Side-chain substitutions in a minibinder against ribonuclease P protein component 3

The target was ribonuclease P protein component 3 from Euryarchaeota: MHVFDGCVFPYPSGTVSIARYARELSSLGFSGCVAASMAPVNRIYDIPVWTARYLTEVPARLLSREAGRSVQVNDLVYVQAGDAGYNRNILTTQGVHVMTNLHTTPKDGFDRYCAQLAAEREIGVDLSVRPLIELRDGARQKVIRRYEEIFTLQNRYEFPIVLSSHASDITHLKSPREMIRLFSLVWKDENLLWESLESICRIKNRTGPVVEI

The starting binder was a 93-residue minibinder: MSKKEELEKKVVELFYVADELDDKLYEAEKNGMSEELRKEVKEKFKEAGEVLKEIDEKGKGVDWKTVFIGQNVKEKVEKVKERLKKDYNKYFN

Folding the sequences together gives this model.
């Protein structure tokens, strides 16, 4: 079983080094993680660490260029979601591997068309555990419903889901079993949740069909 | 190599040095500051300072909004500066 934390934020975005994340994630039972870092890794850590260029606030017209530059340096490219038009641009941009932060975007921003594109392009949809922990009451319920809608679309269109802590500090990390327990608030198929902790490995080592333009 | 490309390389270098230093300081908190580790930490602070000096110099006249678009690099560099000062004062002042 190759379970990964799909996204952590090392220093300076977060508070601690990649080495500290890797050590703690190893002790929690993870096989690896993805670190949001502009630089590639240059050493061996306690577990495999892949780096992701985490693109925020990049105009749609520049996505292709920035993704192309990023894959020359980093293992993966993550793009923060926006409205429906922007998301369609993400999902049709060569070199993008993961769309993230949908819970912060308009409800209609990830529809059936986006789900079809994500499935065709095998672009992962990254879901952070942090809103499930940090939000309360109505705000938390909105995220639960949004995540449930995303899993419903995945059940039909079969795009990859990535589960991640989005940790910015050591205290934000969760063990694989804690991640499954928290996401069970959203979706009851535990096997799918475990598979979602492995999705980033398949995305990184992708051998699927090339999406035709 | 353009002035922007040289700055980008130094920013990456800063983040490598800062990351390694954080790991050494964690070792110090966990296992104590041996004389050998203290020397290593002090050398890493010196290295970080030299890289920051180069970043300040190479950053003159550069439009920081074009440096690693979508990464908010200037803010990140300032956060590294602030934390390095705090950490240095904690261990050496």
């Amino acid at each position: 079983m190759h379970v990964f934390d799909g996204c952590v934020f090392p220093y300076p975005s977060g508070t601690v080094s990649i080495a500290r994340y890797a050590r703690e994630l190893s002790s929690l039972g993870f096989s690896g993680c993805v670190a949001a870092s502009m630089a590639p890794v240059n050493r061996i850590y306690d577990i495999p660490v892949w780096t992701a260029r985490y693109l925020t606030e990049v105009p749609a017209r520049l996505l292709s260029r920035e993704a192309g530059r990023s894959v020359q340096v980093n293992d993966l490219v993550y793009v923060q979601a926006g409205d429906a038009g922007y998301n369609r641009n993400i999902l049709t941009t060569q070199g993008v591997h993961v769309m993230t932060n949908l819970h912060t975007t308009p409800k209609d921003g990830f529809d059936r068309y986006c789900a079809q594109l994500a499935a065709e392009r095998e672009i992962g949809v990254d879901l952070s555990v942090r809103p499930l922990i940090e939000l309360r009451d109505g705000a938390r319920q909105k995220v639960i419903r949004r995540y449930e809608e995303i899993f419903t679309l995945q059940n039909r269109y079969e795009f990859p889901i990535v589960l991640s802590s989005h940790a910015s500090d050591i205290t934000h990390l969760k063990s694989p079993r804690e991640m499954i327990r928290l996401f069970s608030l959203v979706w009851k198929d535990e096997n799918l949740l475990w598979e979602s902790l492995e999705s980033i490995c398949r995305i990184k080592n992708r051998t699927g069909p090339v999406v035709e333009i | 190599m353009s002035k922007k490309e040289e700055l980008e390389k130094k920013v990456v270098e800063l983040f490598y040095v800062a990351d390694e230093l954080d790991d050494k300081l964690y070792e110090a908190e966990k296992n104590g500051m041996s004389e050998e580790l203290r020397k290593e930490v002090k050398e890493k602070f010196k290295e970080a300072g030299e890289v920051l000096k180069e970043i300040d110099e190479k950053g003159k006249g550069v439009d920081w909004k074009t440096v690693f678009i979508g990464q908010n690099v200037k803010e990140k560099v300032e956060k590294v500066k602030e934390r390095l000062k705090k950490d240095y004062n904690k261990y050496f002042n």

All structures and effects on binding described here were predicted by computation, not measured.

The site spanned several target loops and their flanking helices and strands. The binder's first helix lay across the target's Tyr11, Pro12, Ile18, Met38 and Ala39, a largely nonpolar surface, and reached a basic patch formed by Arg20, Arg23 and Arg43. Its third helix also covered target Tyr11, Pro12 and Met38, while a binder loop, Phe68 to Gln71, met target Met38, Tyr54, Thr56 and Glu66. Each mutant was made from the current lead, the best binder so far, and compared with it.

Following G70Q, in the loop, the binder was predicted to bind the target less tightly. Gly70 had hydrogen bonded through its backbone to target Thr56, whereas glutamine rested against target Leu55 and Val58 without that bond. The new packing apparently did not make up for the loss, and the starting design remained the lead.

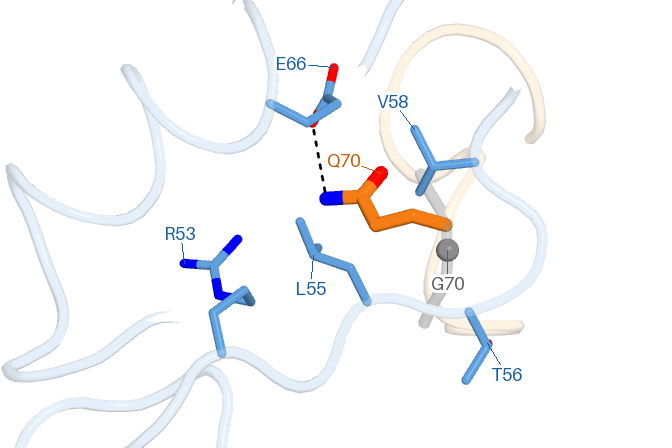
G70Q, with the old residue in gray, the new one in orange, and target Arg53, Leu55, Thr56, Val58 and Glu66 in blue. Each close-up shows one of several predicted models, with close polar atoms joined by dashes; the text goes by what most predictions agree on, which may be fewer bonds.

Consider I69A, one position earlier. It hurt predicted binding and was dropped. Ile69 had leaned on target Glu66, but alanine found no steady partner. The binder also shifted, losing the bond from its Gly70 to target Thr56 and the contacts of its Phe68 and Asp23 with target Met38 and Ala19. The larger side chain may have helped seat the loop.

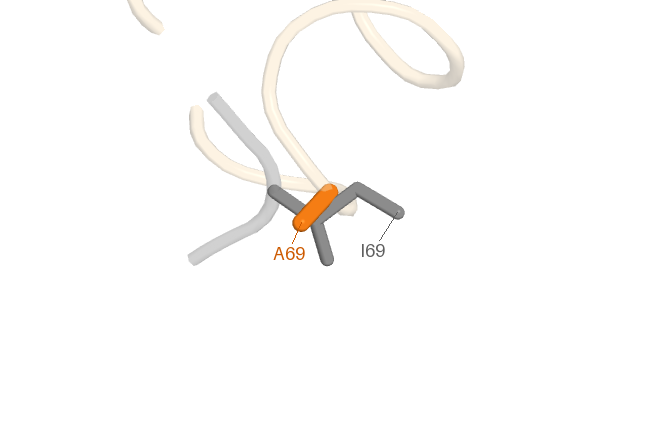
I69A, with the old binder laid onto the new pose and no target residue near enough to draw.

Incorporating R83Q, in the third helix, boosted predicted affinity. Arg83 had touched target Tyr11 and hydrogen bonded to the backbone of target Thr15. Glutamine kept only the tyrosine contact, while binder Lys76 gained a hydrogen bond to target Ser13. Shedding a positive charge may have suited this arginine-rich site. The mutant became the current lead.

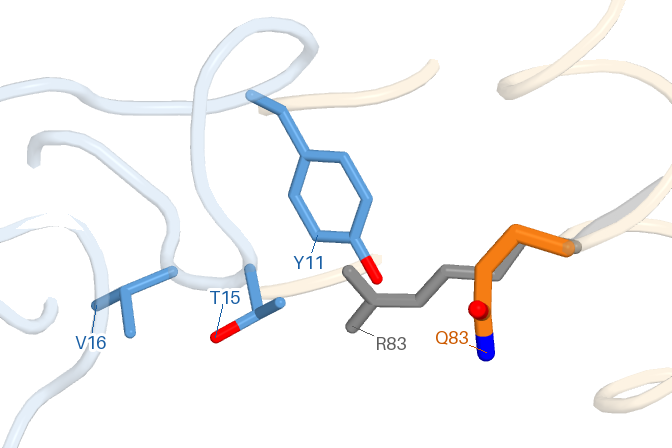
R83Q beside target Tyr11, Thr15 and Val16.

The complex with the binder bearing E8Q, F15S and Y16A, all in the first helix, was predicted to be far looser. Position 8 lost its salt bridge to target Arg69. Ser15 hydrogen bonded to the backbone of target Tyr11 but no longer covered Pro12 and Met38, and Ala16 gave up the tyrosine's contacts with target Ala39, Pro40 and Asn42. Removing two rings and a charge pair together was plausibly too costly, though no single substitution could be blamed. None was kept.

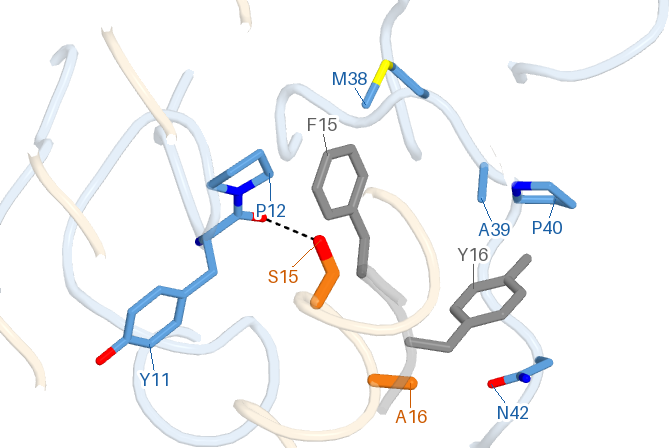
F15S and Y16A with target Tyr11, Pro12, Met38, Ala39, Pro40 and Asn42.

In terms of predicted binding, D22M in the first helix made the binder superior to the current lead, and it was carried forward. Asp22 had hydrogen bonded to target Ser17; methionine instead lay against target Tyr11, Val16 and Ser17. Binder Lys79 also gained contact with target Pro12, although binder Asp23 lost its salt bridge to target Arg43. A flexible, nonpolar chain probably suited the tyrosine and valine better than a carboxylate, which is costly to remove from water.

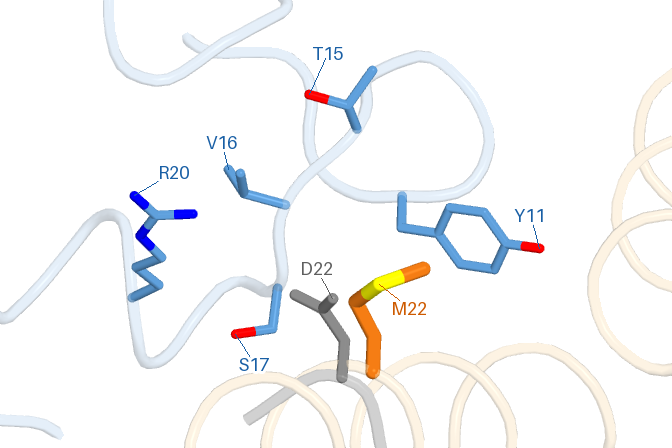
D22M among target Tyr11, Thr15, Val16, Ser17 and Arg20.

Following E8Q and G70R together, the binder was expected to bind far less tightly, so the lead stood. Gln8 only grazed target Arg69, ending the salt bridge, and Arg70 lost the glycine's backbone hydrogen bonds to target Thr56. The loss at the loop echoed G70Q, although this pair did not separate the two effects.

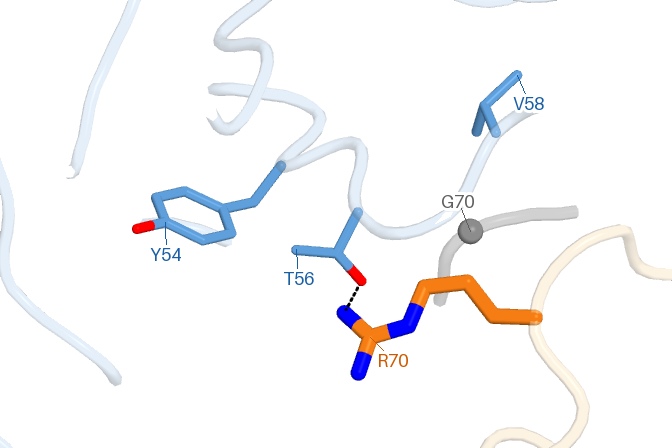
G70R near target Tyr54, Thr56 and Val58.

Take next M22H, I69S and K76D, spread over the first helix, loop and third helix. Together they left predicted binding about the same and were not adopted. His22 still met target Tyr11 and Val16 and bonded to the Thr15 backbone. Ser69 hydrogen bonded to target Glu66, which alanine could not do, and Asp76 touched target Ser13 as well as Pro12. Binder Gln71, however, lost contact with target Met38, Arg53 and Tyr54, so gains and losses may have cancelled.

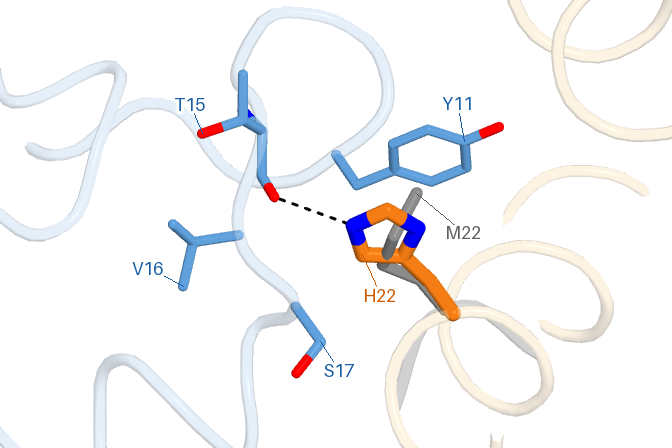
M22H with target Tyr11, Thr15, Val16 and Ser17.

Incorporating E8R did not appreciably alter predicted affinity, and Glu8 stayed. The salt bridge with target Arg69 gave way to two arginines side by side, normally an unfavorable pairing, while binder Asp23 regained its bridge to target Arg43. This tolerance suggested that E8Q had not been the main problem in the mutants containing it.

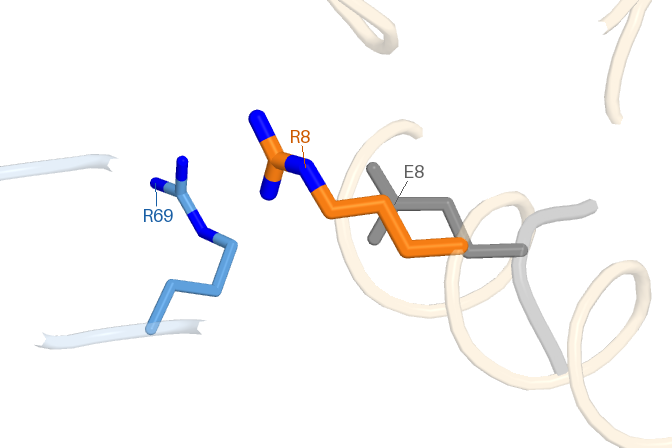
E8R opposite target Arg69.

The modelled complex with the binder bearing V11H, in the first helix, was about as tight as with the current lead, which was retained. Binder Val11 had only brushed target Met38, and histidine made no lasting contact. The position appeared to be peripheral.

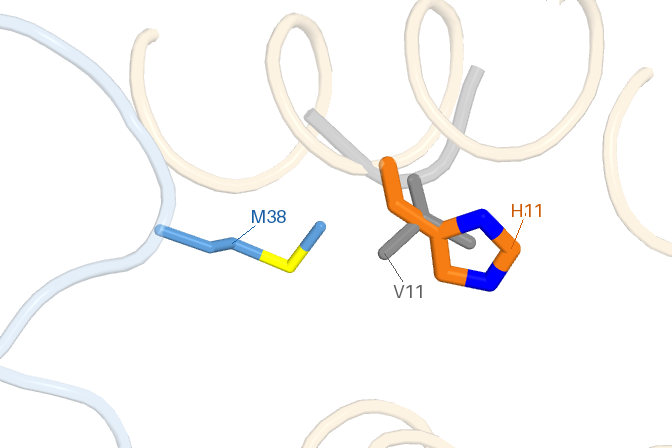
V11H near target Met38.

In terms of predicted binding, G70Q, now tried alongside the retained R83Q and D22M, made the binder inferior to the current lead. Glutamine touched target Leu55 and hydrogen bonded to the Tyr54 backbone, but the bonding to target Thr56 disappeared again. A new hydrogen bond nearby was seemingly no substitute, and glycine stayed.

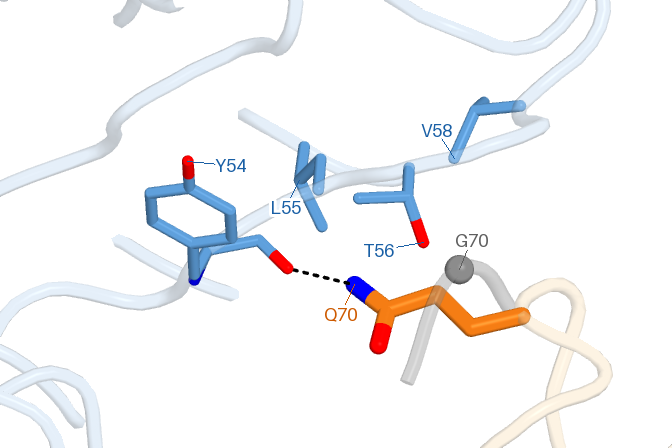
G70Q with target Tyr54, Leu55, Thr56 and Val58.

Following V11I and Y16K in the first helix, the binder was predicted to bind more tightly, and both substitutions entered the lead. Ile11 had no steady partner, and Lys16 merely skimmed target Ala39 and Asn42, where tyrosine had packed. Binder Asp23 recovered its salt bridge to target Arg43, but that had also happened with E8R without benefit. The contacts did not readily explain this gain.

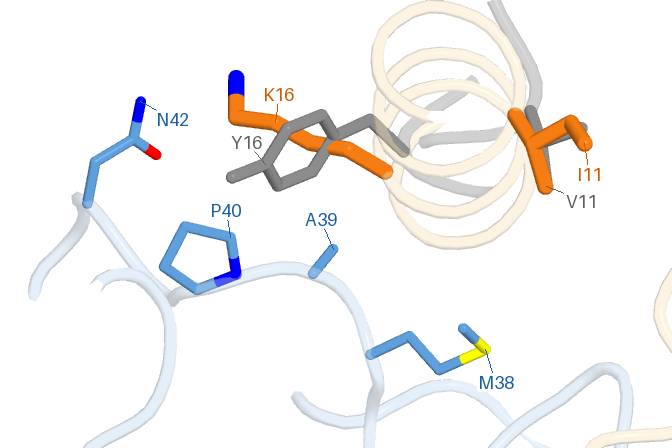
Y16K and V11I with target Met38, Ala39, Pro40 and Asn42.

Now consider G70Y. It hurt predicted binding and was discarded. The ring settled against target Val58, but the backbone bond to target Thr56 was lost. Every replacement tried here had broken that bond, suggesting that the loop needed glycine's small size or backbone freedom to approach the target.

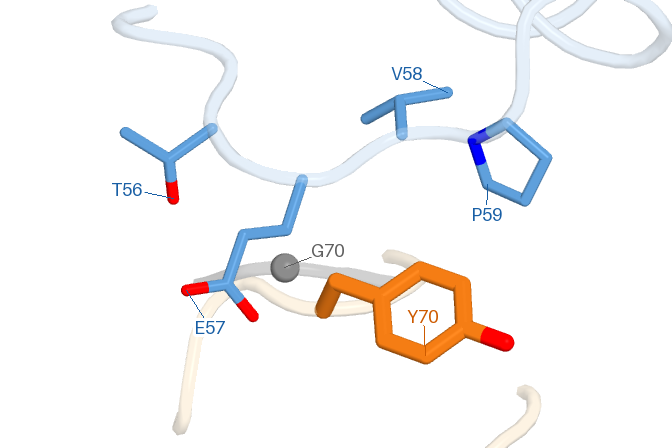
G70Y beside target Thr56, Glu57, Val58 and Pro59.

Incorporating V80A, in the third helix, reduced predicted affinity. Valine had spanned target Tyr11 and Pro12, whereas alanine reached only the tyrosine. Binder Met22 also lost touch with target Val16 and Ser17. The smaller side chain probably left this nonpolar patch underfilled, and Val80 was kept.

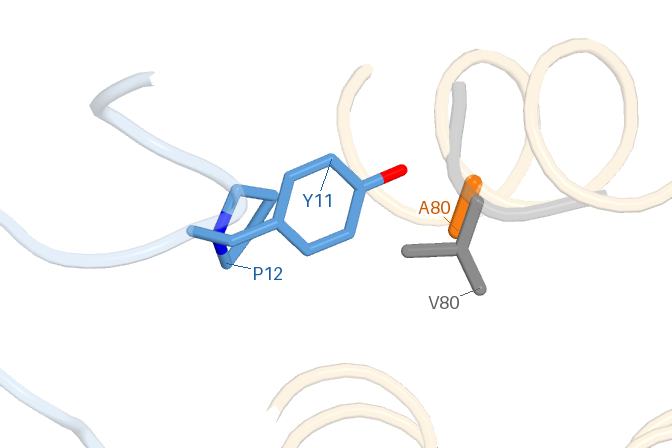
V80A facing target Tyr11 and Pro12.

The complex with the binder bearing M22F was computed to be looser, so methionine remained. Phenylalanine touched target Tyr11 but not Val16 or Ser17. The binder also lost the salt bridge from its Asp23 to target Arg43 and the contact of its Lys79 with target Pro12. Being hydrophobic was apparently not enough: the bulky phenyl ring may have fitted less well than a flexible chain.

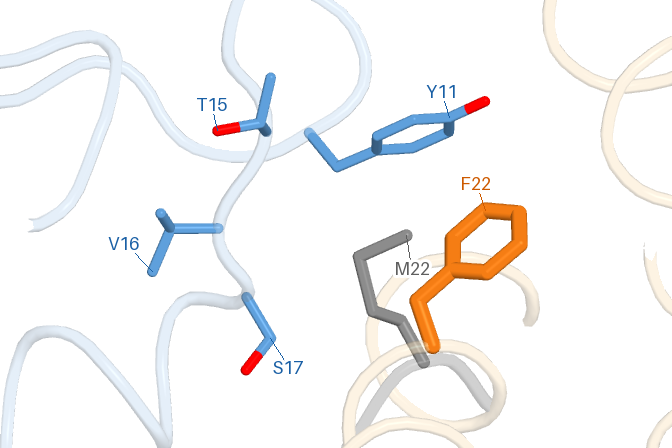
M22F among target Tyr11, Thr15, Val16 and Ser17.

In terms of predicted binding, A18H, D19Q and K30L, along the first helix, made the binder superior to the current lead. His18 kept the alanine's contact with target Tyr11. Gln19 still lay on target Ile18 but traded a hydrogen bond to that residue's backbone for bonds to target Ser37 and the Pro40 backbone. Leu30 rested on target Arg23, where the like-charged lysine had made no steady contact. Binder Asp23 added hydrogen bonds to target Tyr45 and the backbone of Ile18 and Ala19, while binder Met22 withdrew from target Val16 and Ser17. The richer polar network and new packing may both have helped. All three substitutions were carried forward, with their separate contributions unknown.

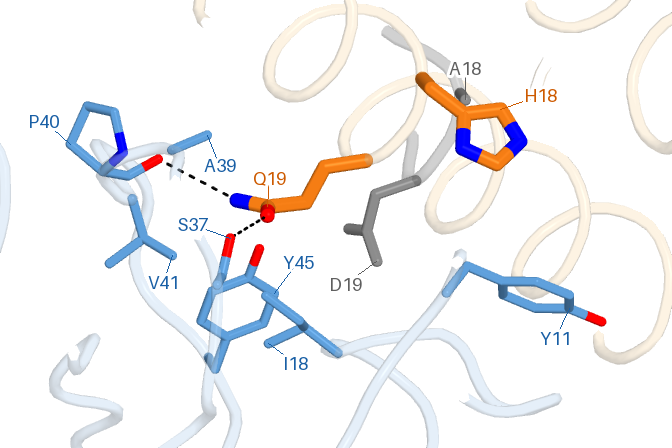
D19Q and A18H with target residues including Tyr11, Ile18, Ser37, Pro40 and Tyr45.

Following K76Y, in the third helix, the binder was expected to bind about as tightly as the current lead. Tyrosine preserved the contact with target Pro12 and added one with Ser13, a reminder that extra contact need not improve a design. Lys76 stayed.

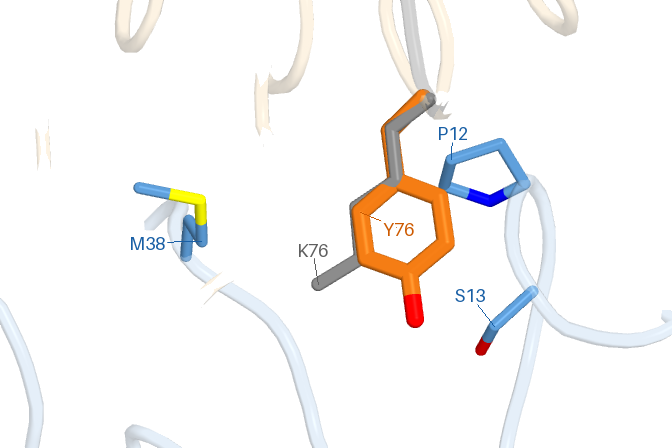
K76Y near target Pro12, Ser13 and Met38.

Turn to F15L, in the first helix. It made little difference to predicted binding and was not kept. In this lead Phe15 lay on target Met38, and leucine reached both Met38 and Pro12. Nonpolar bulk seemed sufficient here without an aromatic ring.

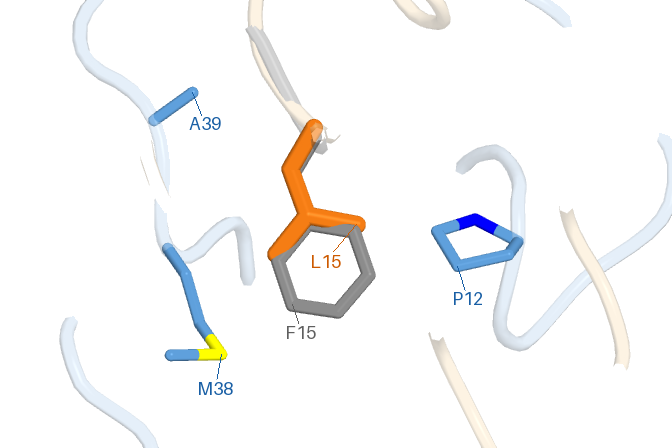
F15L with target Pro12, Met38 and Ala39.

Incorporating Q19L left predicted affinity about the same, and Gln19 remained. Leucine gave up the hydrogen bonds to target Ser37 and Pro40 and nestled against target Pro10, Tyr11 and Ile18. Nonpolar packing presumably compensated for the lost polar contacts.

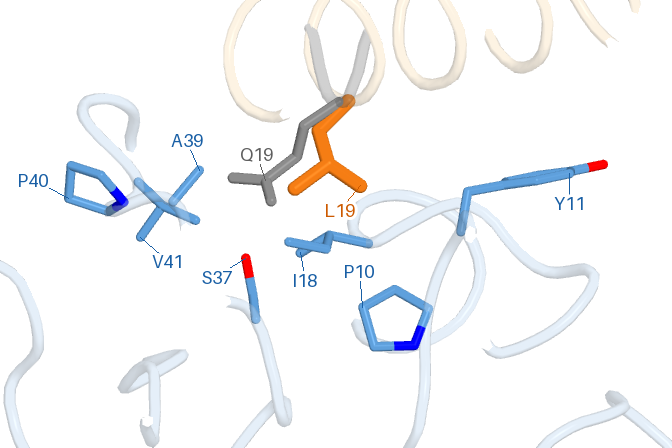
Q19L among target residues including Pro10, Tyr11, Ile18, Ser37 and Pro40.

The best design overall carried V11I, Y16K, A18H, D19Q, D22M, K30L and R83Q. It was predicted to bind far better than the starting binder, with a confidently modelled interface. Its sequence was: MSKKEELEKKIVELFKVHQELMDKLYEAELNGMSEELRKEVKEKFKEAGEVLKEIDEKGKGVDWKTVFIGQNVKEKVEKVKEQLKKDYNKYFN

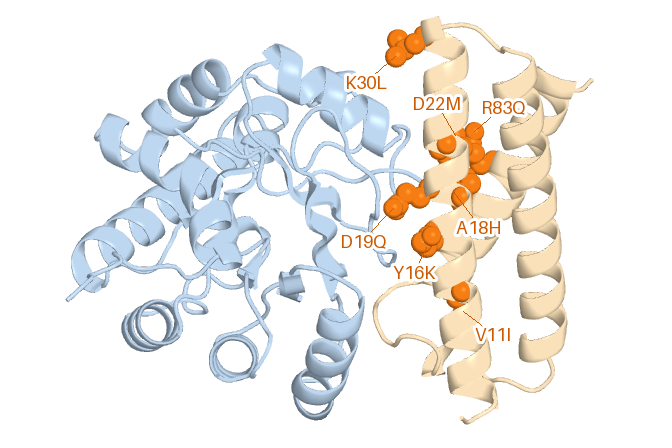
The final complex, with the target in pale blue, the binder in pale orange, and side chains that differ from the start as orange spheres.

Taken together, the predictions favored a binder that enclosed target Tyr11 with its His18, Met22 and Gln83, covered target Pro12 with its Lys76, Lys79 and Val80, and surrounded target Met38 with its Phe15, Phe68, Gln71 and Val73. Single substitutions supported methionine over aspartate or phenylalanine at binder position 22, glutamine over arginine at 83, and valine over alanine at 80. Position 15 accepted phenylalanine or leucine, and position 19 either a hydrogen-bonding glutamine or a nonpolar leucine. Toward the basic patch, the favored design used an acidic Asp23 to engage target Arg43, Tyr45 and nearby backbone, and laid its Tyr26 and Leu30 against target Arg23.

In the binder's loop, the predictions consistently favored glycine at 70, with its backbone bonded to target Thr56. Binder positions 8, 11 and 76 were more forgiving, and 16 did not appear to need a ring. The changes they disfavored were placing a large side chain at 70, trimming 69 or 80 to alanine, putting phenylalanine at 22, and shrinking 15 and 16 together while neutralizing 8.